The target is a NIPSNAP domain-containing protein from Paenibacillus.

Target sequence: MCKVFVEYTIDQENRLTYLYYMQKIIKQTGLELFEGTDQPGLFIEIWSDVNYTDYESMKIERLNPIKGSVWESFEDMILGGLSKLHIWHFSNPHTE

Starting antibody Fv, numbered sequentially along each chain: VH: EVQLVESGGGLVQPGGSLRLSCAASGFDIFFYYIHWVRQAPGKGLEWVGWIFSFDDSTDYADSVKGRFTISADTSKNTAYLQMNSLRAEDTAVYYCARLGDGYGYWGQGTLVTVSS VL: DIQMTQSPSSLSASVGDRVTITCRASQDIGDYLAWYQQKPGKAPKLLIYSASNLQSGVPSRFSGSGSGTDFTLTISSLQPEDFATYYCQQLKSSPFTFGQGTKVEIK

Every structure and binding outcome here comes from computation rather than experiment.

## VH Phe54

VH Phe54 rests against target Tyr21, Lys24, Ile25 and Val70, and its backbone hydrogen-bonds to Lys24. Should we expect phenylalanine 54 to alanine to leave binding intact, or change it?

Predicted binding changes greatly for the worse, and no reliable pose emerges. A methyl group probably cannot fill the space the ring leaves.

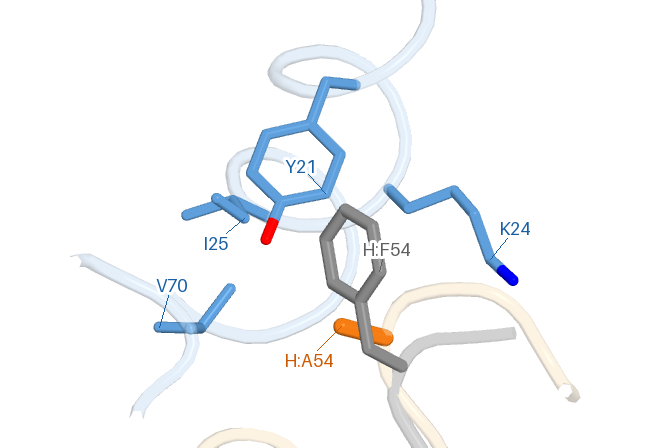
VH phenylalanine 54 to alanine, old side chain gray and new orange, with target Tyr21, Lys24, Ile25 and Val70 in blue. Only one of the repeated predictions is pictured each time, with dashes for its possible hydrogen bonds; the text goes by what most predictions agree on, which may be fewer bonds.

## VH Tyr103

VH Tyr103 touches target Ile66. Is the tyrosine 103 to threonine variant better, worse or tied?

It is predicted to be better and becomes the reference, the design that further substitutions build on. Threonine still touches Ile66, so a small branched side chain seems sufficient, though the contacts do not explain the gain.

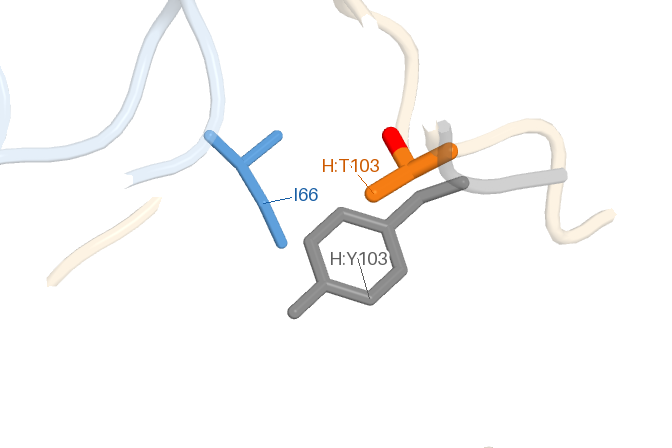
VH tyrosine 103 to threonine beside target Ile66.

## VH Tyr33

VH Tyr33 lies against target Gly68. Does tyrosine 33 to histidine make a weaker binder?

No, predicted binding is about the same, and the reference keeps tyrosine. Histidine trades the packing for a hydrogen bond to the Gly68 backbone, apparently an even exchange.

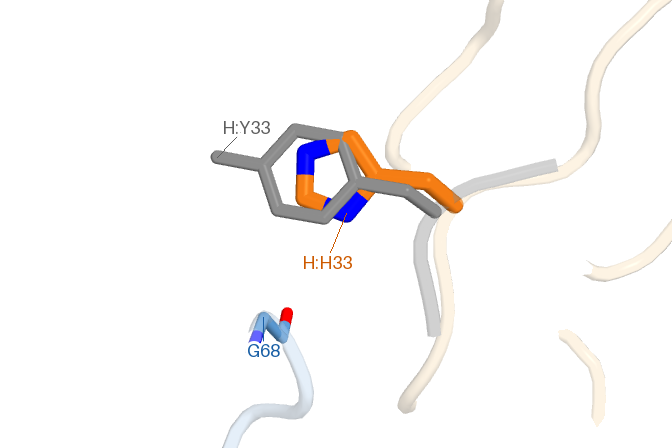
VH tyrosine 33 to histidine beside target Gly68.

## VH Phe30

VH Phe30 covers Lys24, Ile25 and Gln28 on a target helix. Suppose we change phenylalanine 30 to asparagine: what happens?

Modelled binding weakens sharply, with no dependable pose. A short polar amide is probably a poor cover for Ile25 and the hydrocarbon stem of Lys24.

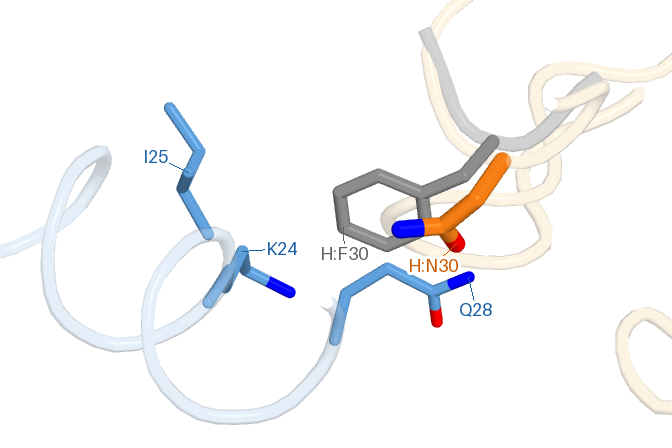
VH phenylalanine 30 to asparagine, laid onto the earlier design's pose, with target Lys24, Ile25 and Gln28.

## VH Phe30 and Asp55

VH Phe30 sits on that same helix, while VH Asp55 only grazes target Lys24. Where does phenylalanine 30 to isoleucine plus aspartate 55 to tyrosine land relative to the reference?

Far below it in predicted binding, and the complex cannot be placed with confidence. Isoleucine may lack the ring's reach, or tyrosine may crowd its surroundings; their effects cannot be separated.

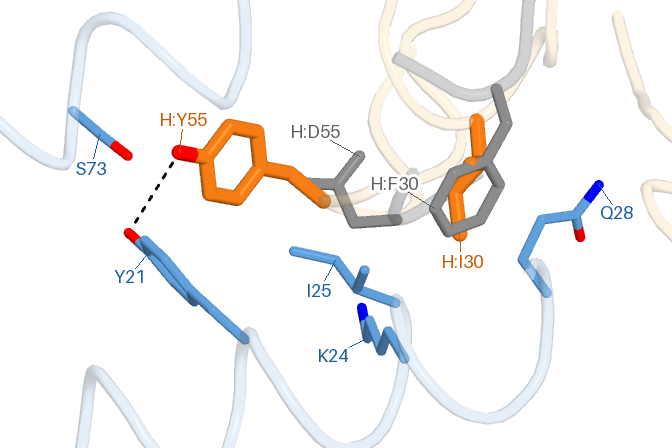
VH phenylalanine 30 to isoleucine and aspartate 55 to tyrosine, with target Tyr21, Lys24, Ile25 and Gln28.

## VL Tyr32

VL Tyr32 leans on target Lys67. Does tyrosine 32 to glutamate loosen the binder's hold?

No, the predicted hold becomes firmer, and the substitution is kept. VL Glu32 forms a salt bridge with Lys67, while VH Asp101 loses its own. Glutamate may be the better-placed partner for that positive charge.

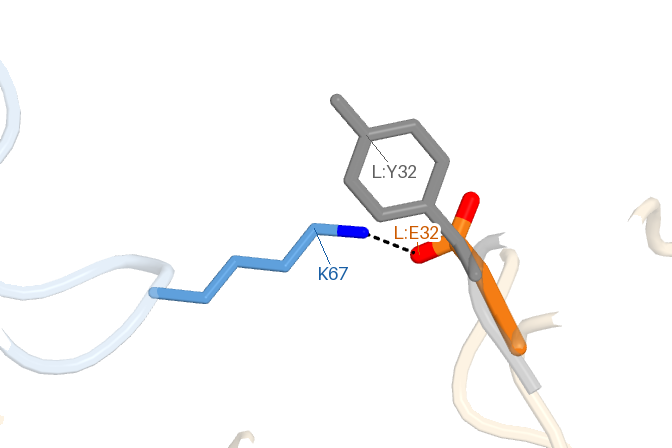
VL tyrosine 32 to glutamate beside target Lys67.

## VH Phe54

VH Phe54 contacts target Tyr21, Lys24, Ile25 and Val70. Should phenylalanine 54 to leucine preserve binding, or alter it?

It alters computed binding for the worse. Leucine reaches the same residues but loses the backbone hydrogen bond to Lys24, although VH Tyr33 gains a backbone bond with target Gly68. Shape appears to matter here as well as hydrophobicity.

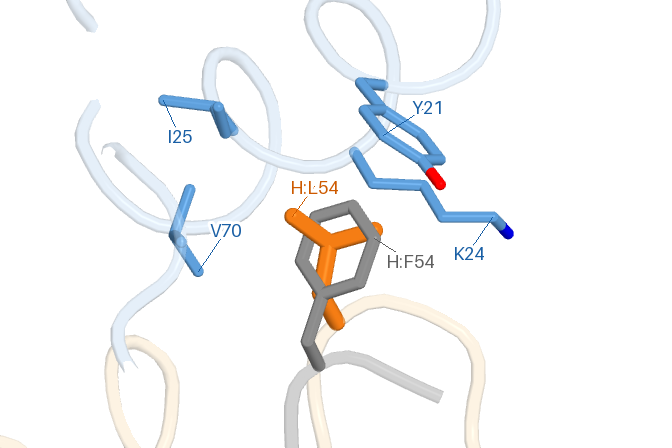
VH phenylalanine 54 to leucine among target Tyr21, Lys24, Ile25 and Val70.

## VH Tyr33 and Gly100

VH Tyr33 meets target Gly68, and VH Gly100 hardly reaches target Lys67. Which describes tyrosine 33 to histidine with glycine 100 to tyrosine: better, worse or tied?

Better, by prediction, and both enter the reference. His33 touches Gly68 and hydrogen-bonds to its backbone, while Tyr100 lies against Lys67. Histidine's earlier tie suggests that the added ring helps, but Tyr100 is not tested alone.

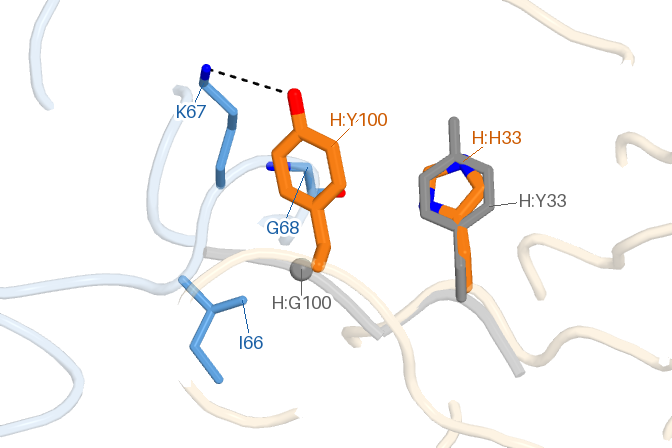
VH tyrosine 33 to histidine and glycine 100 to tyrosine, with target Ile66, Lys67 and Gly68.

## VH Phe31

VH Phe31 nestles among target Ile25, Thr29, Val70 and Trp71, bonding backbone to backbone with Val70. Does phenylalanine 31 to tyrosine weaken binding?

Yes, predicted binding is weaker. Tyrosine keeps most contacts but loses Thr29, and VH Asp28 loses its hydrogen bond to target Gln28. Making room for the hydroxyl may shift the binder's loop.

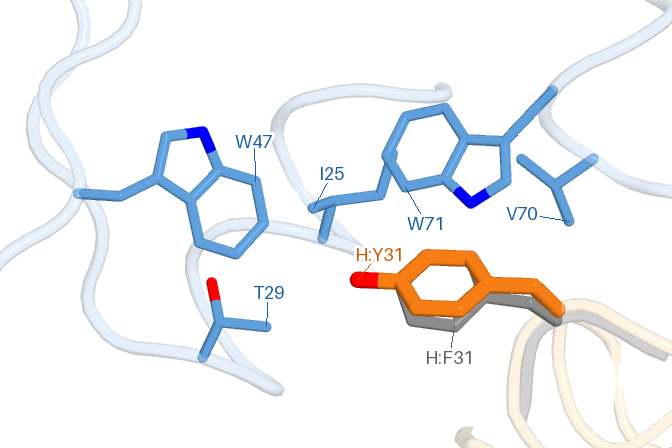
VH phenylalanine 31 to tyrosine among target Ile25, Thr29, Trp47, Val70 and Trp71.

## VH His33

VH His33 touches and hydrogen-bonds to target Gly68. What would happen if we introduced histidine 33 to leucine?

Binding is predicted to fall steeply, and no trustworthy pose is found. Leucine's side chain cannot hydrogen-bond, but tyrosine serves here through packing, so losing a flat ring may also matter.

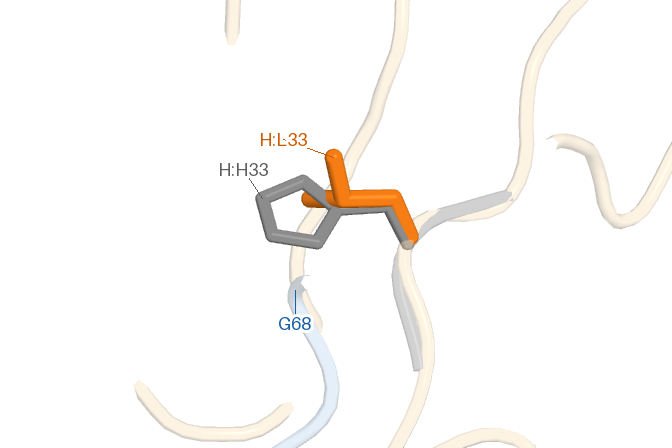
VH histidine 33 to leucine, laid onto the earlier design's pose, beside target Gly68.

## VH Phe54

VH Phe54 now touches target Tyr21, Lys24 and Val70. Where does phenylalanine 54 to tyrosine stand against the reference?

Far below it in the predictions. Tyrosine hydrogen-bonds to the Tyr21 backbone and reaches target Ile25, and VH Phe30 and His33 gain contacts too. Yet the backbone bond to Lys24 disappears, as with leucine. That loss, or the cost of burying a hydroxyl, may outweigh the additions.

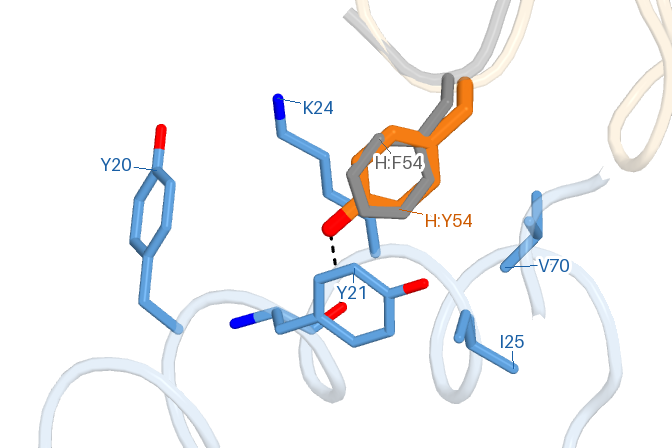
VH phenylalanine 54 to tyrosine among target Tyr21, Lys24, Ile25 and Val70.

## VH Phe52

VH Phe52 presses on target Val70. Might phenylalanine 52 to isoleucine reduce the binder's grip?

Yes, the modelled grip is greatly reduced. Isoleucine makes no lasting contact with the target, probably because it is too short to reach Val70.

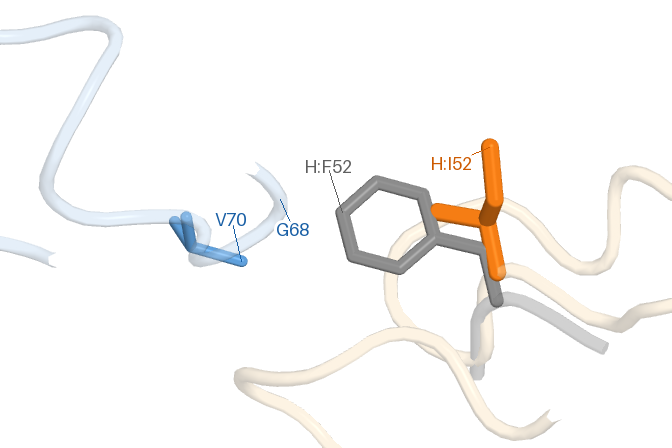
VH phenylalanine 52 to isoleucine, with target Gly68 and Val70.

## VH Phe30 and Phe31

Together these VH rings cover target Lys24, Ile25, Gln28, Thr29, Val70 and Trp71. Should we expect binding to stay intact after phenylalanine 30 to glutamate and phenylalanine 31 to tyrosine?

No, it is predicted to become far worse, with the pose left uncertain. Tyr31 is already unfavorable alone, and a charge beside Ile25 plausibly adds to the cost.

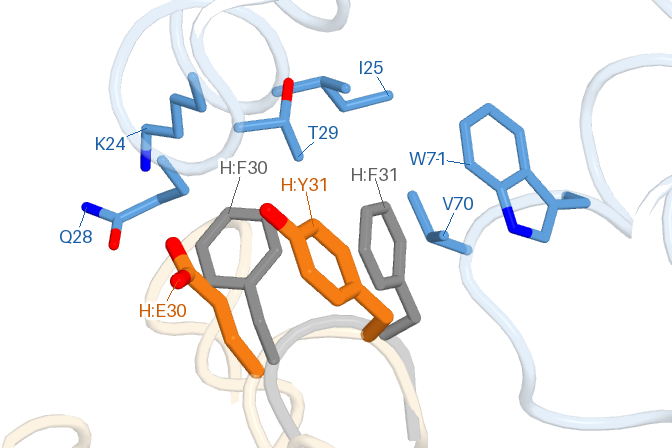
VH phenylalanine 30 to glutamate and phenylalanine 31 to tyrosine, with target Lys24, Ile25, Gln28, Thr29, Val70 and Trp71.

## VH Tyr100 and Asp101

Both VH residues touch target Lys67, and Asp101 hydrogen-bonds to its backbone. Is tyrosine 100 to aspartate with aspartate 101 to alanine a gain, a loss or a tie?

A large predicted loss. Asp100 rests on target Ile66, which Ala101 merely brushes. Giving up Lys67 at both positions probably explains the result, though neither substitution is isolated.

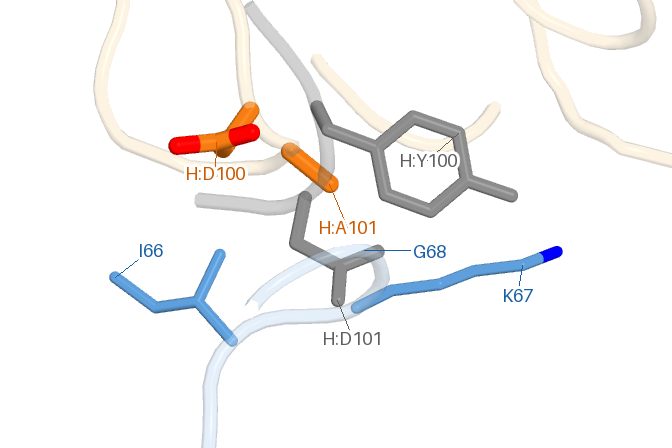
VH tyrosine 100 to aspartate and aspartate 101 to alanine, with target Ile66, Lys67 and Gly68.

## VH Asp55

VH Asp55 has only marginal contact with target Lys24. Does aspartate 55 to threonine make this a weaker binder?

Yes, a much weaker one by prediction. Threonine skims Lys24 just as lightly, so the contacts offer no explanation. Aspartate's negative charge may attract the lysine from a distance.

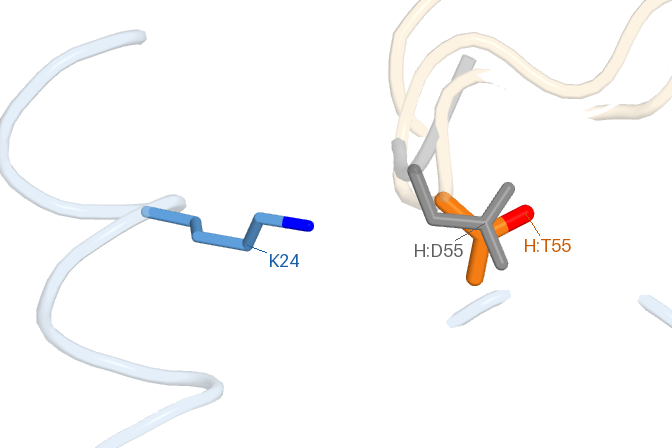
VH aspartate 55 to threonine near target Lys24.

## VH Arg98 and Gly102

VH Arg98 just brushes target Ile66, and VH Gly102 has no consistent target contact. Suppose we change arginine 98 to methionine and glycine 102 to serine: what follows?

Computed binding improves, and both are kept. Neither new residue steadily touches the target, so the effect may be indirect, through loop shape or reduced positive charge near target Lys67.

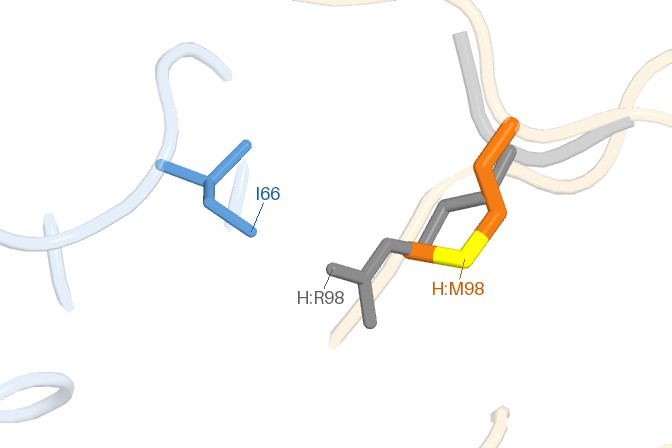
VH arginine 98 to methionine, with target Ile66.

## VH Phe30 and Tyr100

VH Phe30 covers target Lys24, Ile25 and Gln28, while VH Tyr100 meets target Lys67. Where does phenylalanine 30 to glutamate with tyrosine 100 to serine land?

Far below the reference in predicted binding. Glu30 retains only Gln28, while Ser100 touches Lys67 and hydrogen-bonds to its backbone. VH Asp28 and Phe31 gain packing against Gln28, but VH Thr74 and Asp101 lose their hydrogen bonds to the target. Uncovering the helix is a plausible cause, though either substitution could contribute.

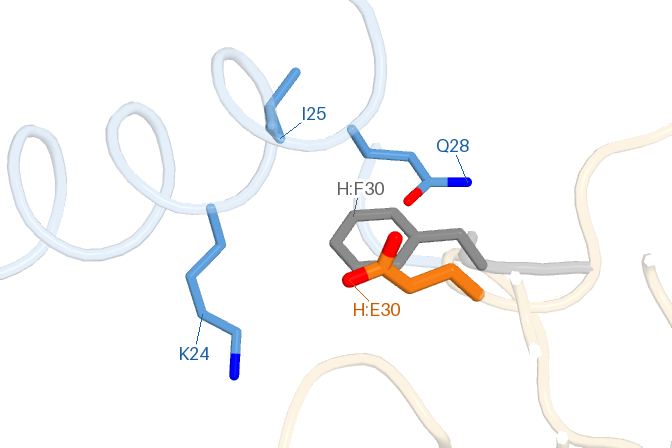
VH phenylalanine 30 to glutamate, with target Lys24, Ile25 and Gln28.

## What the predictions favor

The best design carries VH His33, Met98, Tyr100, Ser102 and Thr103 with VL Glu32. It has a confidently modelled interface and is predicted to bind far better than the starting antibody.

Final sequence: VH: EVQLVESGGGLVQPGGSLRLSCAASGFDIFFYHIHWVRQAPGKGLEWVGWIFSFDDSTDYADSVKGRFTISADTSKNTAYLQMNSLRAEDTAVYYCAMLYDSTGYWGQGTLVTVSS VL: DIQMTQSPSSLSASVGDRVTITCRASQDIGDELAWYQQKPGKAPKLLIYSASNLQSGVPSRFSGSGSGTDFTLTISSLQPEDFATYYCQQLKSSPFTFGQGTKVEIK

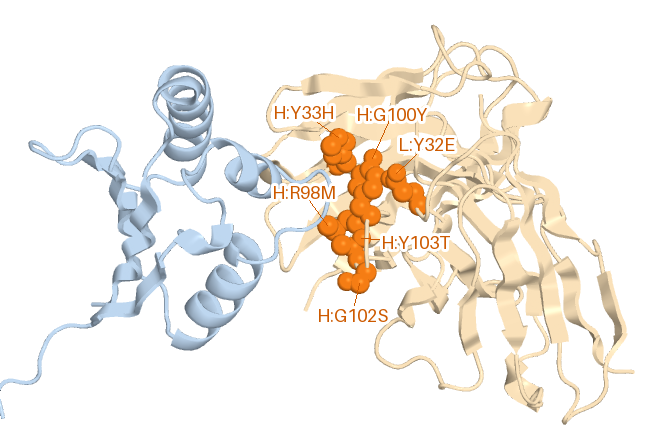
The final complex, target pale blue and binder pale orange, with side chains that differ from the start as orange spheres.

The predictions favor phenylalanines at VH 30, 31, 52 and 54, covering the target helix around Ile25 and the neighboring Val70. On the target loop, they favor VH Thr103 against Ile66, VH His33 at the Gly68 backbone, and VL Glu32 pairing with Lys67 alongside VH Tyr100 and Asp101. Hydrogen bonds from VH Asp28 and Thr74 to target Gln28, and from VH Tyr32 to target Glu61, complete the interface, though those positions are not varied.

VH Asp55 and the Met98 and Ser102 pair are favored despite little direct contact. The changes to avoid are stripping contacts from target Lys67, placing leucine at VH 33, and replacing the phenylalanines with smaller, aliphatic or polar residues, even tyrosine at VH 31 or 54.